# Design review: a nanobody against ribosome-binding factor A

The target was ribosome-binding factor A from the Patescibacteria group.

Target sequence: MSERQLKMSALISELAAEFLGSESNRLSLITVTRADISPDFARATIYISVFPDDKEEEALHFTRRKRAAFRDMLKKRLSVRRIPFVEFELDYGEKNRQRIDEISNDVQ

Starting nanobody sequence: EVQLVESGGGLVQAGGSLRLSCAASGFTVSDYFMDWYRQAPGKQRVVVASIFGKRIIFYSNSVKGRFTISRDNAKNTVYLQMNSLKPEDTAVYYCAAMRPVHMGSFEDYWGQGTQVTVSS

The two are predicted to dock like this:
């Protein structure tokens, strides 16, 4: 993952956490765990964890309904001309954690 | 006109500490990713630390736990506190400011660099 992808992913993840904090659904605790952005920067996926576990489907549907509002927040908060399409997904595990430190591995 | 001016470099013994400063003019540091890069002799320039907003901070694995990036918005200045310095940290250190102008494209500005030399 490029430095630019890493920076944008971190920024989008922070804004998503702020957004979902302000949009509370009262049924569950929704935590943004990470975000991925596609190499062409056209798509962003926000990964969430949900507590309690039996509220996962409801929380995912809640966040899905908020995609347009989140994109509007991105338009207001970022100085960019184009905003990615946004998807919300459940974070099912740890398989992608190795990408977090990829910038530091390009030194050699 | 945009300027980034690094200072605080010098010669230090291994295990020592230095604090680098990057004074910015022509833009507001809180609006940008503010980075420290370094370039060792014969090597490519690589990022060591980055800061944006309240909570976005990155470190390369080689400096985690030893270096701390911080920002003073009132002085429009970014710092790199370097502790437990090693000879491998010897490099020219550059301050950089970056922001996205659209997805996939960044506006960036660079300082002239400050030399850090760590003797064994």
């Amino acid at each position: 993952m490029s430095e630019r992808q890493l920076k944008m992913s971190a920024l989008i993840s922070e804004l998503a956490a702020e957004f979902l904090g302000s949009e509370s659904n009262r049924l569950s605790l929704i935590t943004v765990t990470r975000a991925d952005i596609s190499p062409d920067f056209a798509r962003a996926t926000i990964y969430i964890s949900v507590f309690p576990d039996d509220k996962e489907e409801e929380a995912l549907h809640f966040t899905r309904r908020k995609r347009a509002a989140f994109r509007d927040m991105l338009k207001k908060r970022l100085s960019v001309r184009r905003i990615p399409f946004v998807e919300f997904e459940l974070d099912y595990g740890e398989k992608n954690r190795q990408r977090i430190d990829e910038i530091s591995n390009d030194v050699q | 006109e945009v300027q980034l001016v690094e200072s605080g470099g010098g010669l230090v013994q291994a295990g020592g500490s230095l604090r680098l400063s990057c004074a910015a003019s022509g833009f507001t540091v809180s609006d940008y990713f503010m980075d420290w890069y370094r370039q060792a002799p014969g090597k490519q320039r690589v990022v060591v630390a980055s800061i944006f907003g309240k909570r976005i901070i990155f470190y390369s694995n080689s400096v985690k736990g030893r270096f701390t990036i911080s920002r003073d918005n009132a002085k429009n200045t970014v710092y790199l506190q370097m502790n437990s310095l090693k000879p491998e940290d010897t490099a020219v250190y550059y301050c950089a400011a970056m922001r996205p102008v659209h997805m996939g494209s960044f506006e960036d500005y660079w300082g002239q660099g400050t030399q850090v030399t760590v003797s064994s």

Every structure and outcome here reflects a computed prediction of the interface, and none was measured in a laboratory.

## CDR3 position 103 and the CDR2 side chains

Trial 1, M103L in the binder's CDR3 (numbered sequentially along the chain), was expected to leave the strength of the complex about unchanged. The starting design, which served as the baseline, could not be placed reliably on the target, so M103 had no contacts to compare. The leucine rested against target residues F41, R82, I83 and P84. That fairly nonpolar patch was a reasonable setting for it, but the contacts brought no clear advantage and the substitution was not kept.

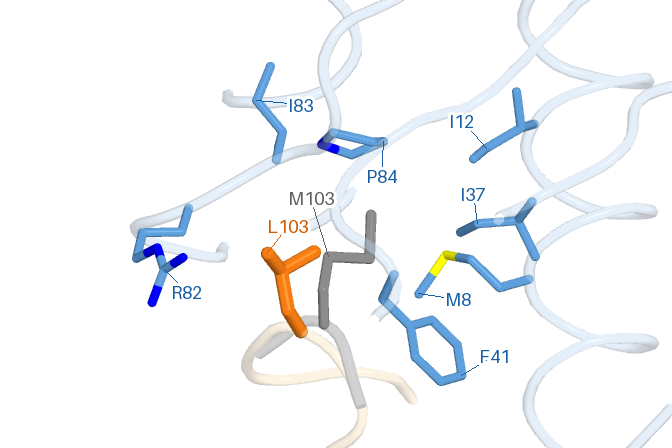
M103L with nearby target residues including F41, R82, I83 and P84, showing the old side chain in gray, the new one in orange and the target's residues in blue. Here and below, any dashes link polar atoms that lie close in one sampled model; the description keeps to bonds found in a majority of the models.

Trial 2 made F58W in CDR2, and the variant was predicted to bind more loosely than the baseline. The substitution preserved aromatic character while enlarging the ring system. Neither design had a dependable position on the target, so poor accommodation of the larger ring was only a possible explanation.

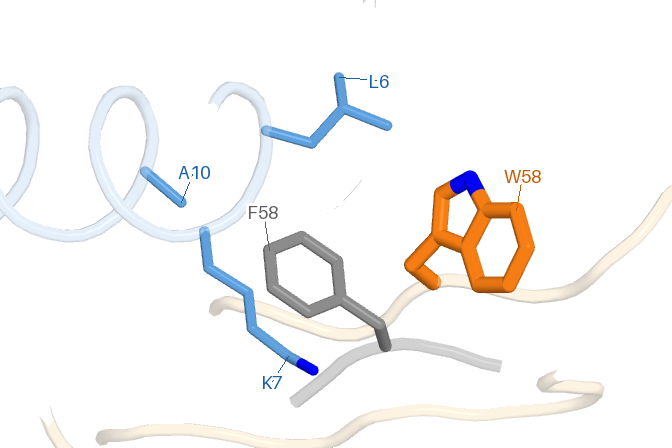
F58W beside target residues L6, K7 and A10.

When introduced in trial 3, F52I impaired predicted binding. This CDR2 position stayed hydrophobic but exchanged a flat ring for a smaller, branched side chain. It may have lost useful packing surface, although the placement was too uncertain to show that.

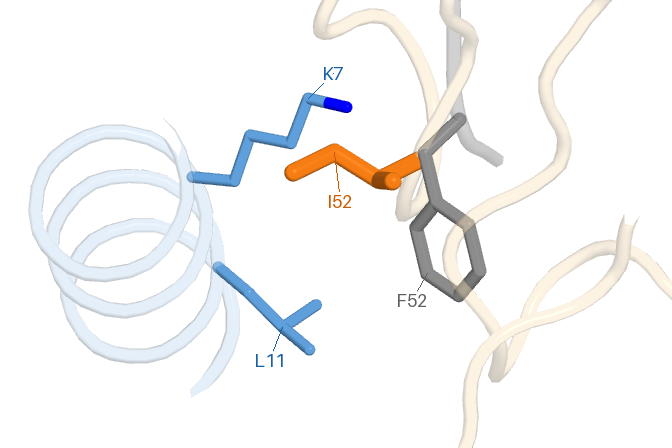
F52I beside target residues K7 and L11.

In trial 4, R55H in CDR2 was expected to make little difference to the complex. Histidine is shorter than arginine and mostly uncharged at neutral pH. With the binder's position unresolved before and after, the tie said little about whether the charge mattered, and R55 stayed.

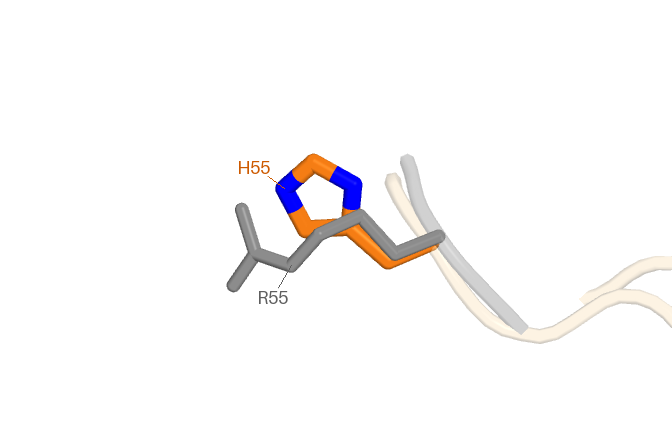
R55H with the old binder laid onto the new pose and no target residue close enough to be drawn.

## CDR3 positions 100 and 106, and CDR1 position 33

Trial 5 placed F106E in CDR3, giving a binder modelled to hold the target more loosely. A large nonpolar ring became a flexible, negatively charged side chain. No trustworthy contacts emerged for either residue, but the result was consistent with a preference for aromatic bulk here.

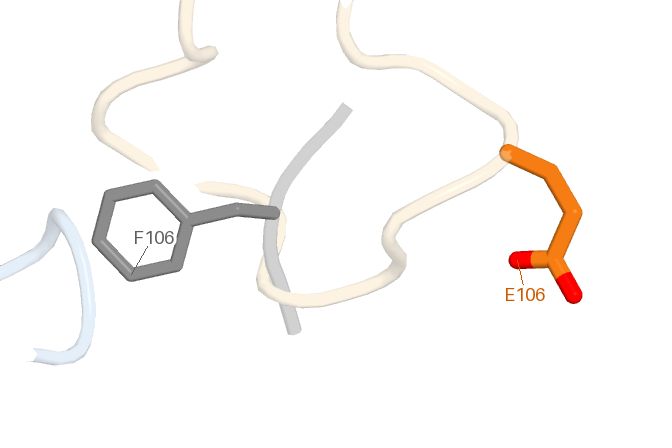
F106E with the old binder superimposed on the new pose and no target residue near enough to show.

Introducing P100S in trial 6 impaired computed binding. Proline restricts the backbone and offers a small nonpolar surface, whereas serine is more flexible and polar. Either difference could have mattered in CDR3, and the poorly defined complex could not distinguish them.

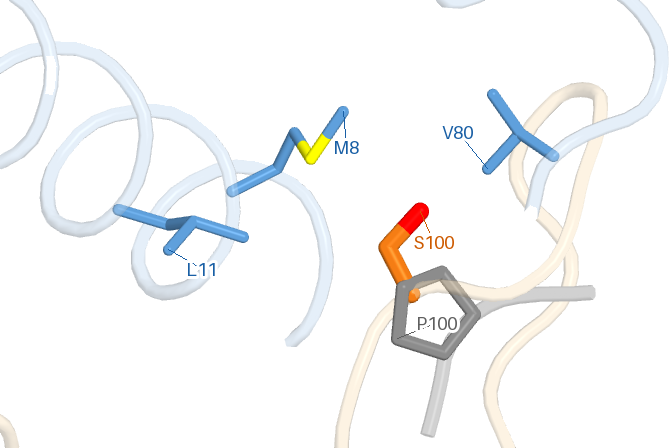
P100S beside target residues M8, L11 and V80.

In trial 7, F33I in CDR1 was expected to weaken the complex. Isoleucine removed the ring and put a branch close to the backbone. The variant had no reliable placement, but the outcome suggested that hydrophobicity alone was insufficient at this position.

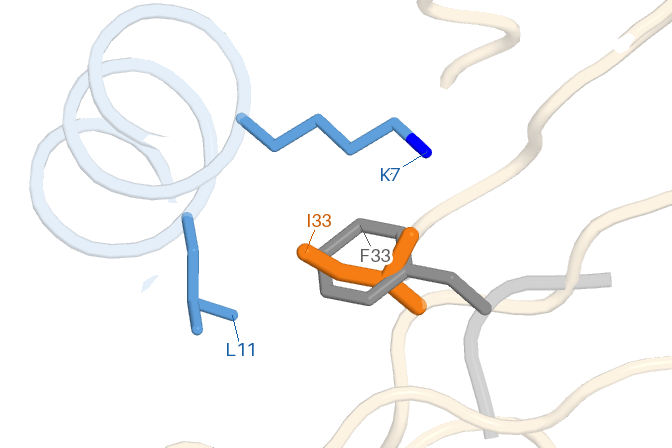
F33I beside target residues K7 and L11.

Trial 8 tested F33Y, and the nanobody was predicted to bind more loosely than the baseline. This time the ring remained and gained a hydroxyl at its tip. Burying such a group without a partner can be costly, although there were no dependable contacts to confirm that this had happened.

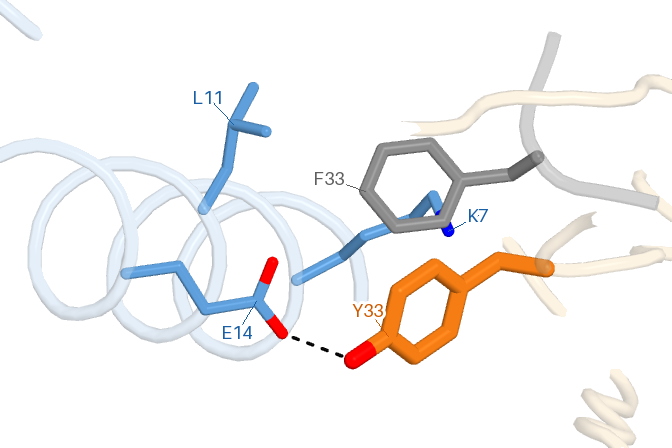
F33Y beside target residues K7, L11 and E14.

When F33W was introduced in trial 9, it impaired modelled binding, and the binder's position again remained uncertain. A smaller aliphatic residue, a more polar ring and a larger ring had now all ranked below phenylalanine. Together they suggested a site selective for its size and shape. The starting design was still the baseline.

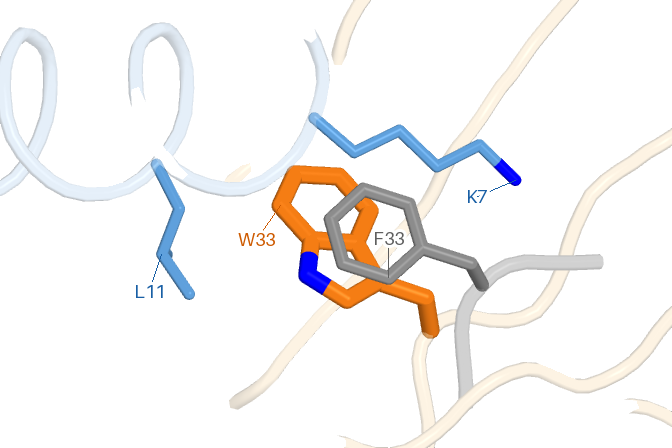
F33W beside target residues K7 and L11.

In trial 10, F106W in CDR3 was expected to strengthen the complex. Where the phenylalanine design had lacked a defined placement, the tryptophan lay against R4, K7 and M8 on the target's N-terminal helix. Arginine and lysine have long hydrocarbon stems beneath their charged ends, and alongside methionine these can support a broad ring. Better coverage of that surface would explain why tryptophan outranked phenylalanine, while glutamate fell below it despite the nearby positive charges. F106W was carried into the new baseline.

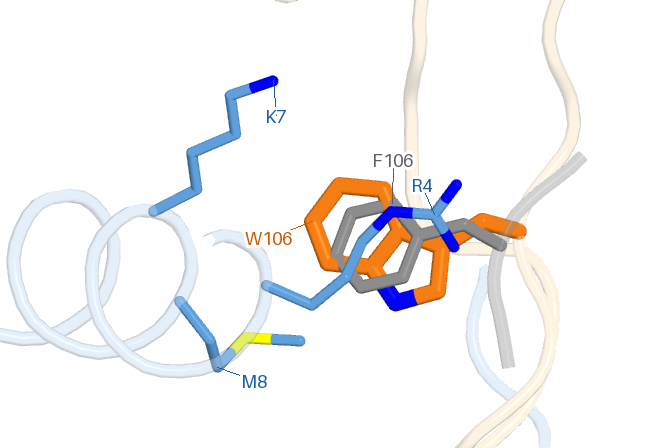
F106W beside target residues R4, K7 and M8.

## CDR3 and the target loop around R82

Trial 11 repeated M103L with W106 in place, and the variant was predicted to bind much like the baseline. Methionine had contacted target residues F41, R82 and P84, while leucine retained F41 and R82. Losing the P84 contact had no evident cost in this background, but the exchange offered no gain either, so M103 remained.

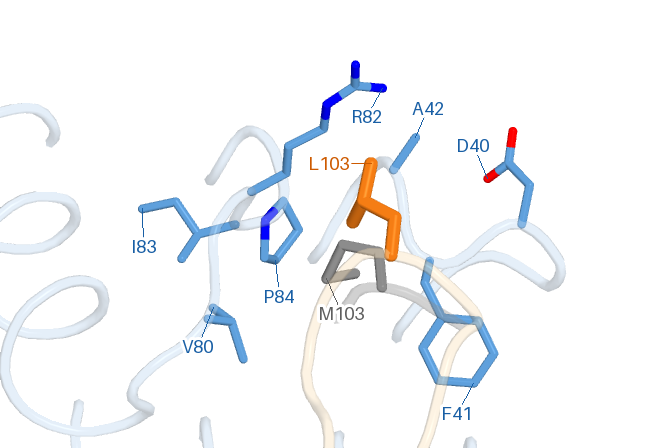
M103L with surrounding target residues including F41, A42, R82 and P84.

Introducing M103W in trial 12 had no appreciable effect on predicted binding. Tryptophan kept the methionine's contacts with target F41, R82 and P84, reached M8, I12, L78 and I83, and formed a hydrogen bond to the R82 backbone. These additions did not explain the tie, though the cost of fitting a bulky ring may have offset them. The substitution was set aside, having shown that a wider footprint need not improve a prediction.

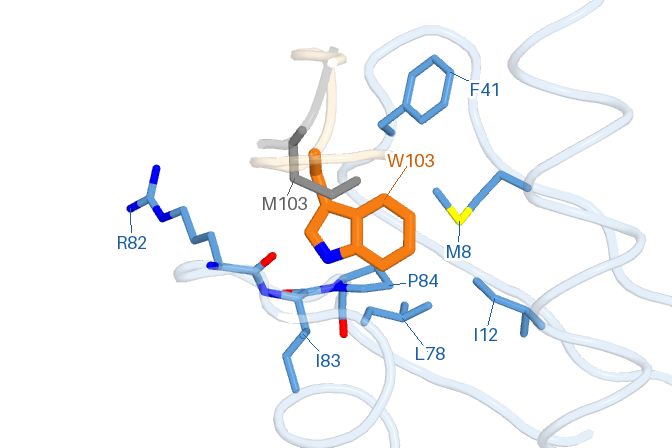
M103W among target residues M8, I12, F41, L78, R82, I83 and P84.

In trial 13, H102D in CDR3 was expected to make the complex stronger. Histidine had leaned against target R81. Aspartate instead lay against R82, formed a salt bridge with its side chain and made a hydrogen bond to its backbone. Next door, binder M103 gained contact with target A42 and lost P84.

The consecutive arginines made this target loop a natural partner for a negative charge, and the new polar interactions were the likeliest source of the gain. H102D joined F106W in the baseline.

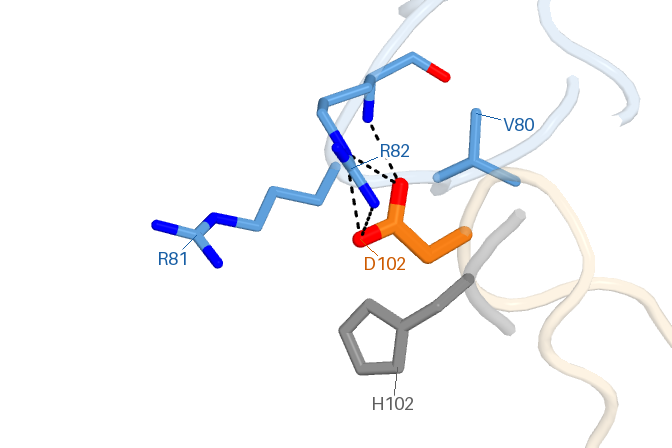
H102D beside target residues V80, R81 and R82.

## The CDR1 and CDR2 aromatics along the target helix

Trial 14 made F58Y in CDR2, and the variant was modelled to bind more loosely. Phenylalanine had covered target L6, K7 and A10, whereas tyrosine kept no consistent contact with the target. The binder shifted, with its I56 losing target A10 and E14 while its W106 picked up M8. The hydroxyl may have been a poor match for the largely nonpolar patch under the ring, with effects that spread to a CDR2 neighbour.

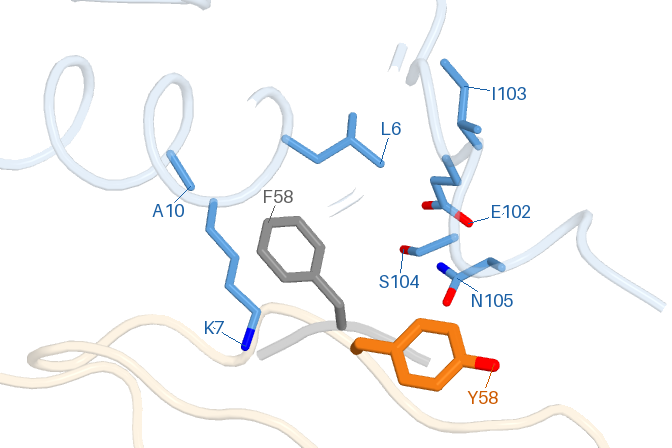
F58Y with target residues L6, K7 and A10 and the target segment from E102 to N105.

When introduced into this baseline in trial 15, F33I severely impaired predicted binding. The phenylalanine had sat against target K7 and L11, and with isoleucine the binder could no longer be placed with confidence. The direction agreed with trial 7, but this time the baseline showed what the ring had been touching. Its fit against the helix appeared important for positioning the whole nanobody.

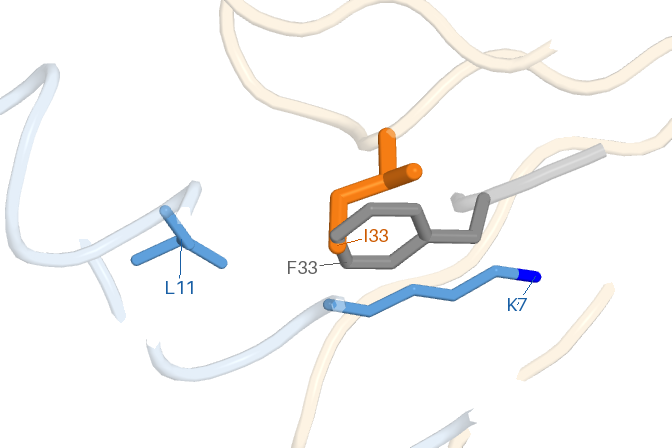
F33I shown with target residues K7 and L11.

In trial 16, F58P was expected to make the complex weaker. Proline maintained none of the ring's contacts with target L6, K7 and A10. Binder I56 again lost target A10 and E14, and a new contact between binder I57 and target A10 did not compensate. Proline's short reach and constrained backbone could both have contributed. Since tryptophan and tyrosine had also ranked lower, the site seemed to favor phenylalanine specifically, and the baseline kept both F33 and F58.

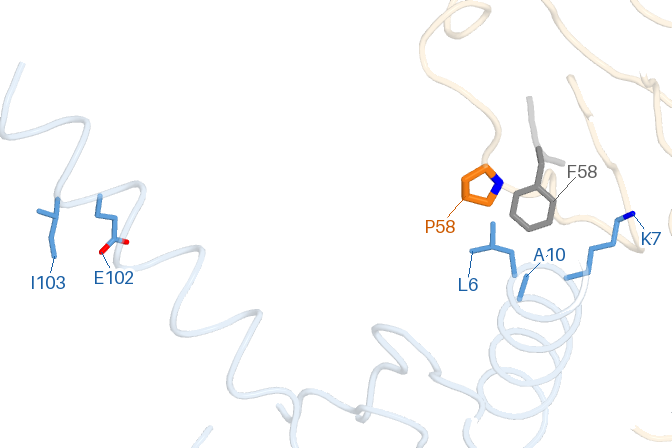
F58P with target residues L6, K7, A10, E102 and I103.

## CDR3 position 103 between the target loops

Trial 17 applied M103L to the baseline carrying D102 and W106, and the variant was predicted to bind far more tightly. Methionine had touched target F41, A42 and R82. Leucine kept A42 and R82, gave up F41 and reached P84, and the substitution was carried forward.

That modest exchange of contacts did not by itself explain so large a gain, especially as leucine had also touched P84 in trial 1. The more informative comparison was trial 11, where M103L had been neutral in a binder that differed only by having H102. One plausible reading was that D102, by fastening CDR3 to target R82, presented position 103 in a way that suited branched leucine better than flexible methionine.

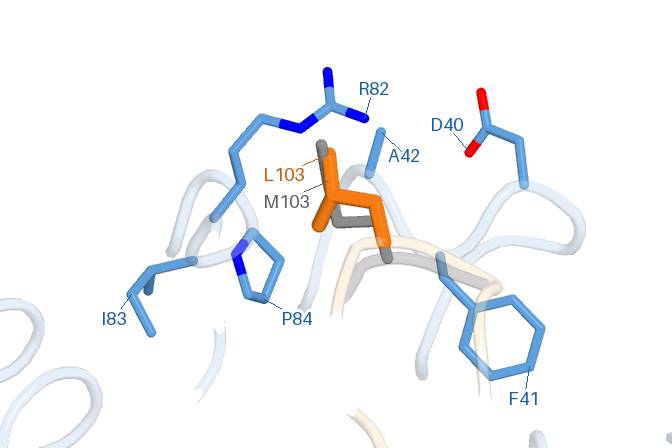
M103L among target residues D40, F41, A42, R82, I83 and P84.

## The interface as a whole

The best design of the series combined H102D, M103L and F106W. It ranked far above the start and had a confidently predicted interface.

Final nanobody sequence: EVQLVESGGGLVQAGGSLRLSCAASGFTVSDYFMDWYRQAPGKQRVVVASIFGKRIIFYSNSVKGRFTISRDNAKNTVYLQMNSLKPEDTAVYYCAAMRPVDLGSWEDYWGQGTQVTVSS

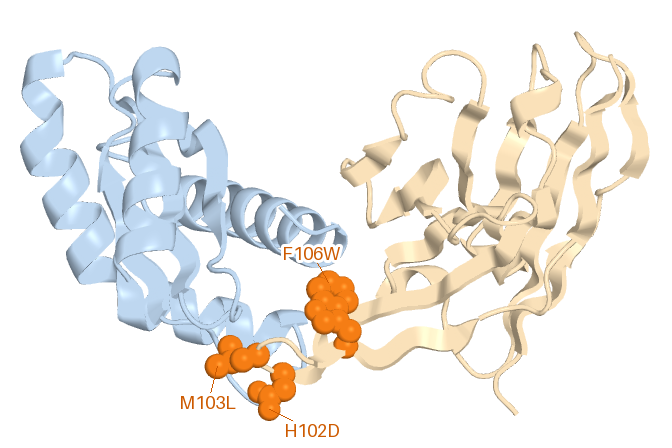
The whole final complex, with the target in pale blue, the binder in pale orange and the side chains that differ from the start as orange spheres.

Along the target's N-terminal helix, the predictions favored aromatic side chains of particular sizes. Binder F33 met target K7 and L11, F52 met L11, F58 covered L6, K7 and A10, and W106 lay on R4 and K7. Phenylalanine outranked every alternative tried at 33, 52 and 58, while 106 did best with tryptophan. Binder P100, which was preferred to serine, bridged target M8 on the helix and V80 in the adjoining loop.

Polar contacts bordered this packing. Binder D35 and D108 formed salt bridges with target K7 and R4, respectively. Binder R55 paired with target E14, beside the contacts of binder I56 with A10 and E14. From the framework, Y37 hydrogen-bonded to target E3 and V47 rested against it. Of these binder positions only 55 was varied, with a neutral result in an unresolved complex, so their individual importance remained open.

At the target's arginine loop, the predictions favored an acidic residue followed by a medium-sized hydrophobic one. Binder D102 formed salt bridges with both R81 and R82 in the final model, alongside a backbone-to-backbone hydrogen bond between binder V101 and target R81. Binder L103 fitted against target A42, R82 and P84, and its advantage appeared only with D102 present.

The predictions argued against removing, enlarging or hydroxylating the rings at binder positions 33 and 58, and against isoleucine at 52, serine at 100 or glutamate at 106. They favored keeping those phenylalanines and the proline, placing tryptophan at 106, and using aspartate at 102 together with leucine at 103.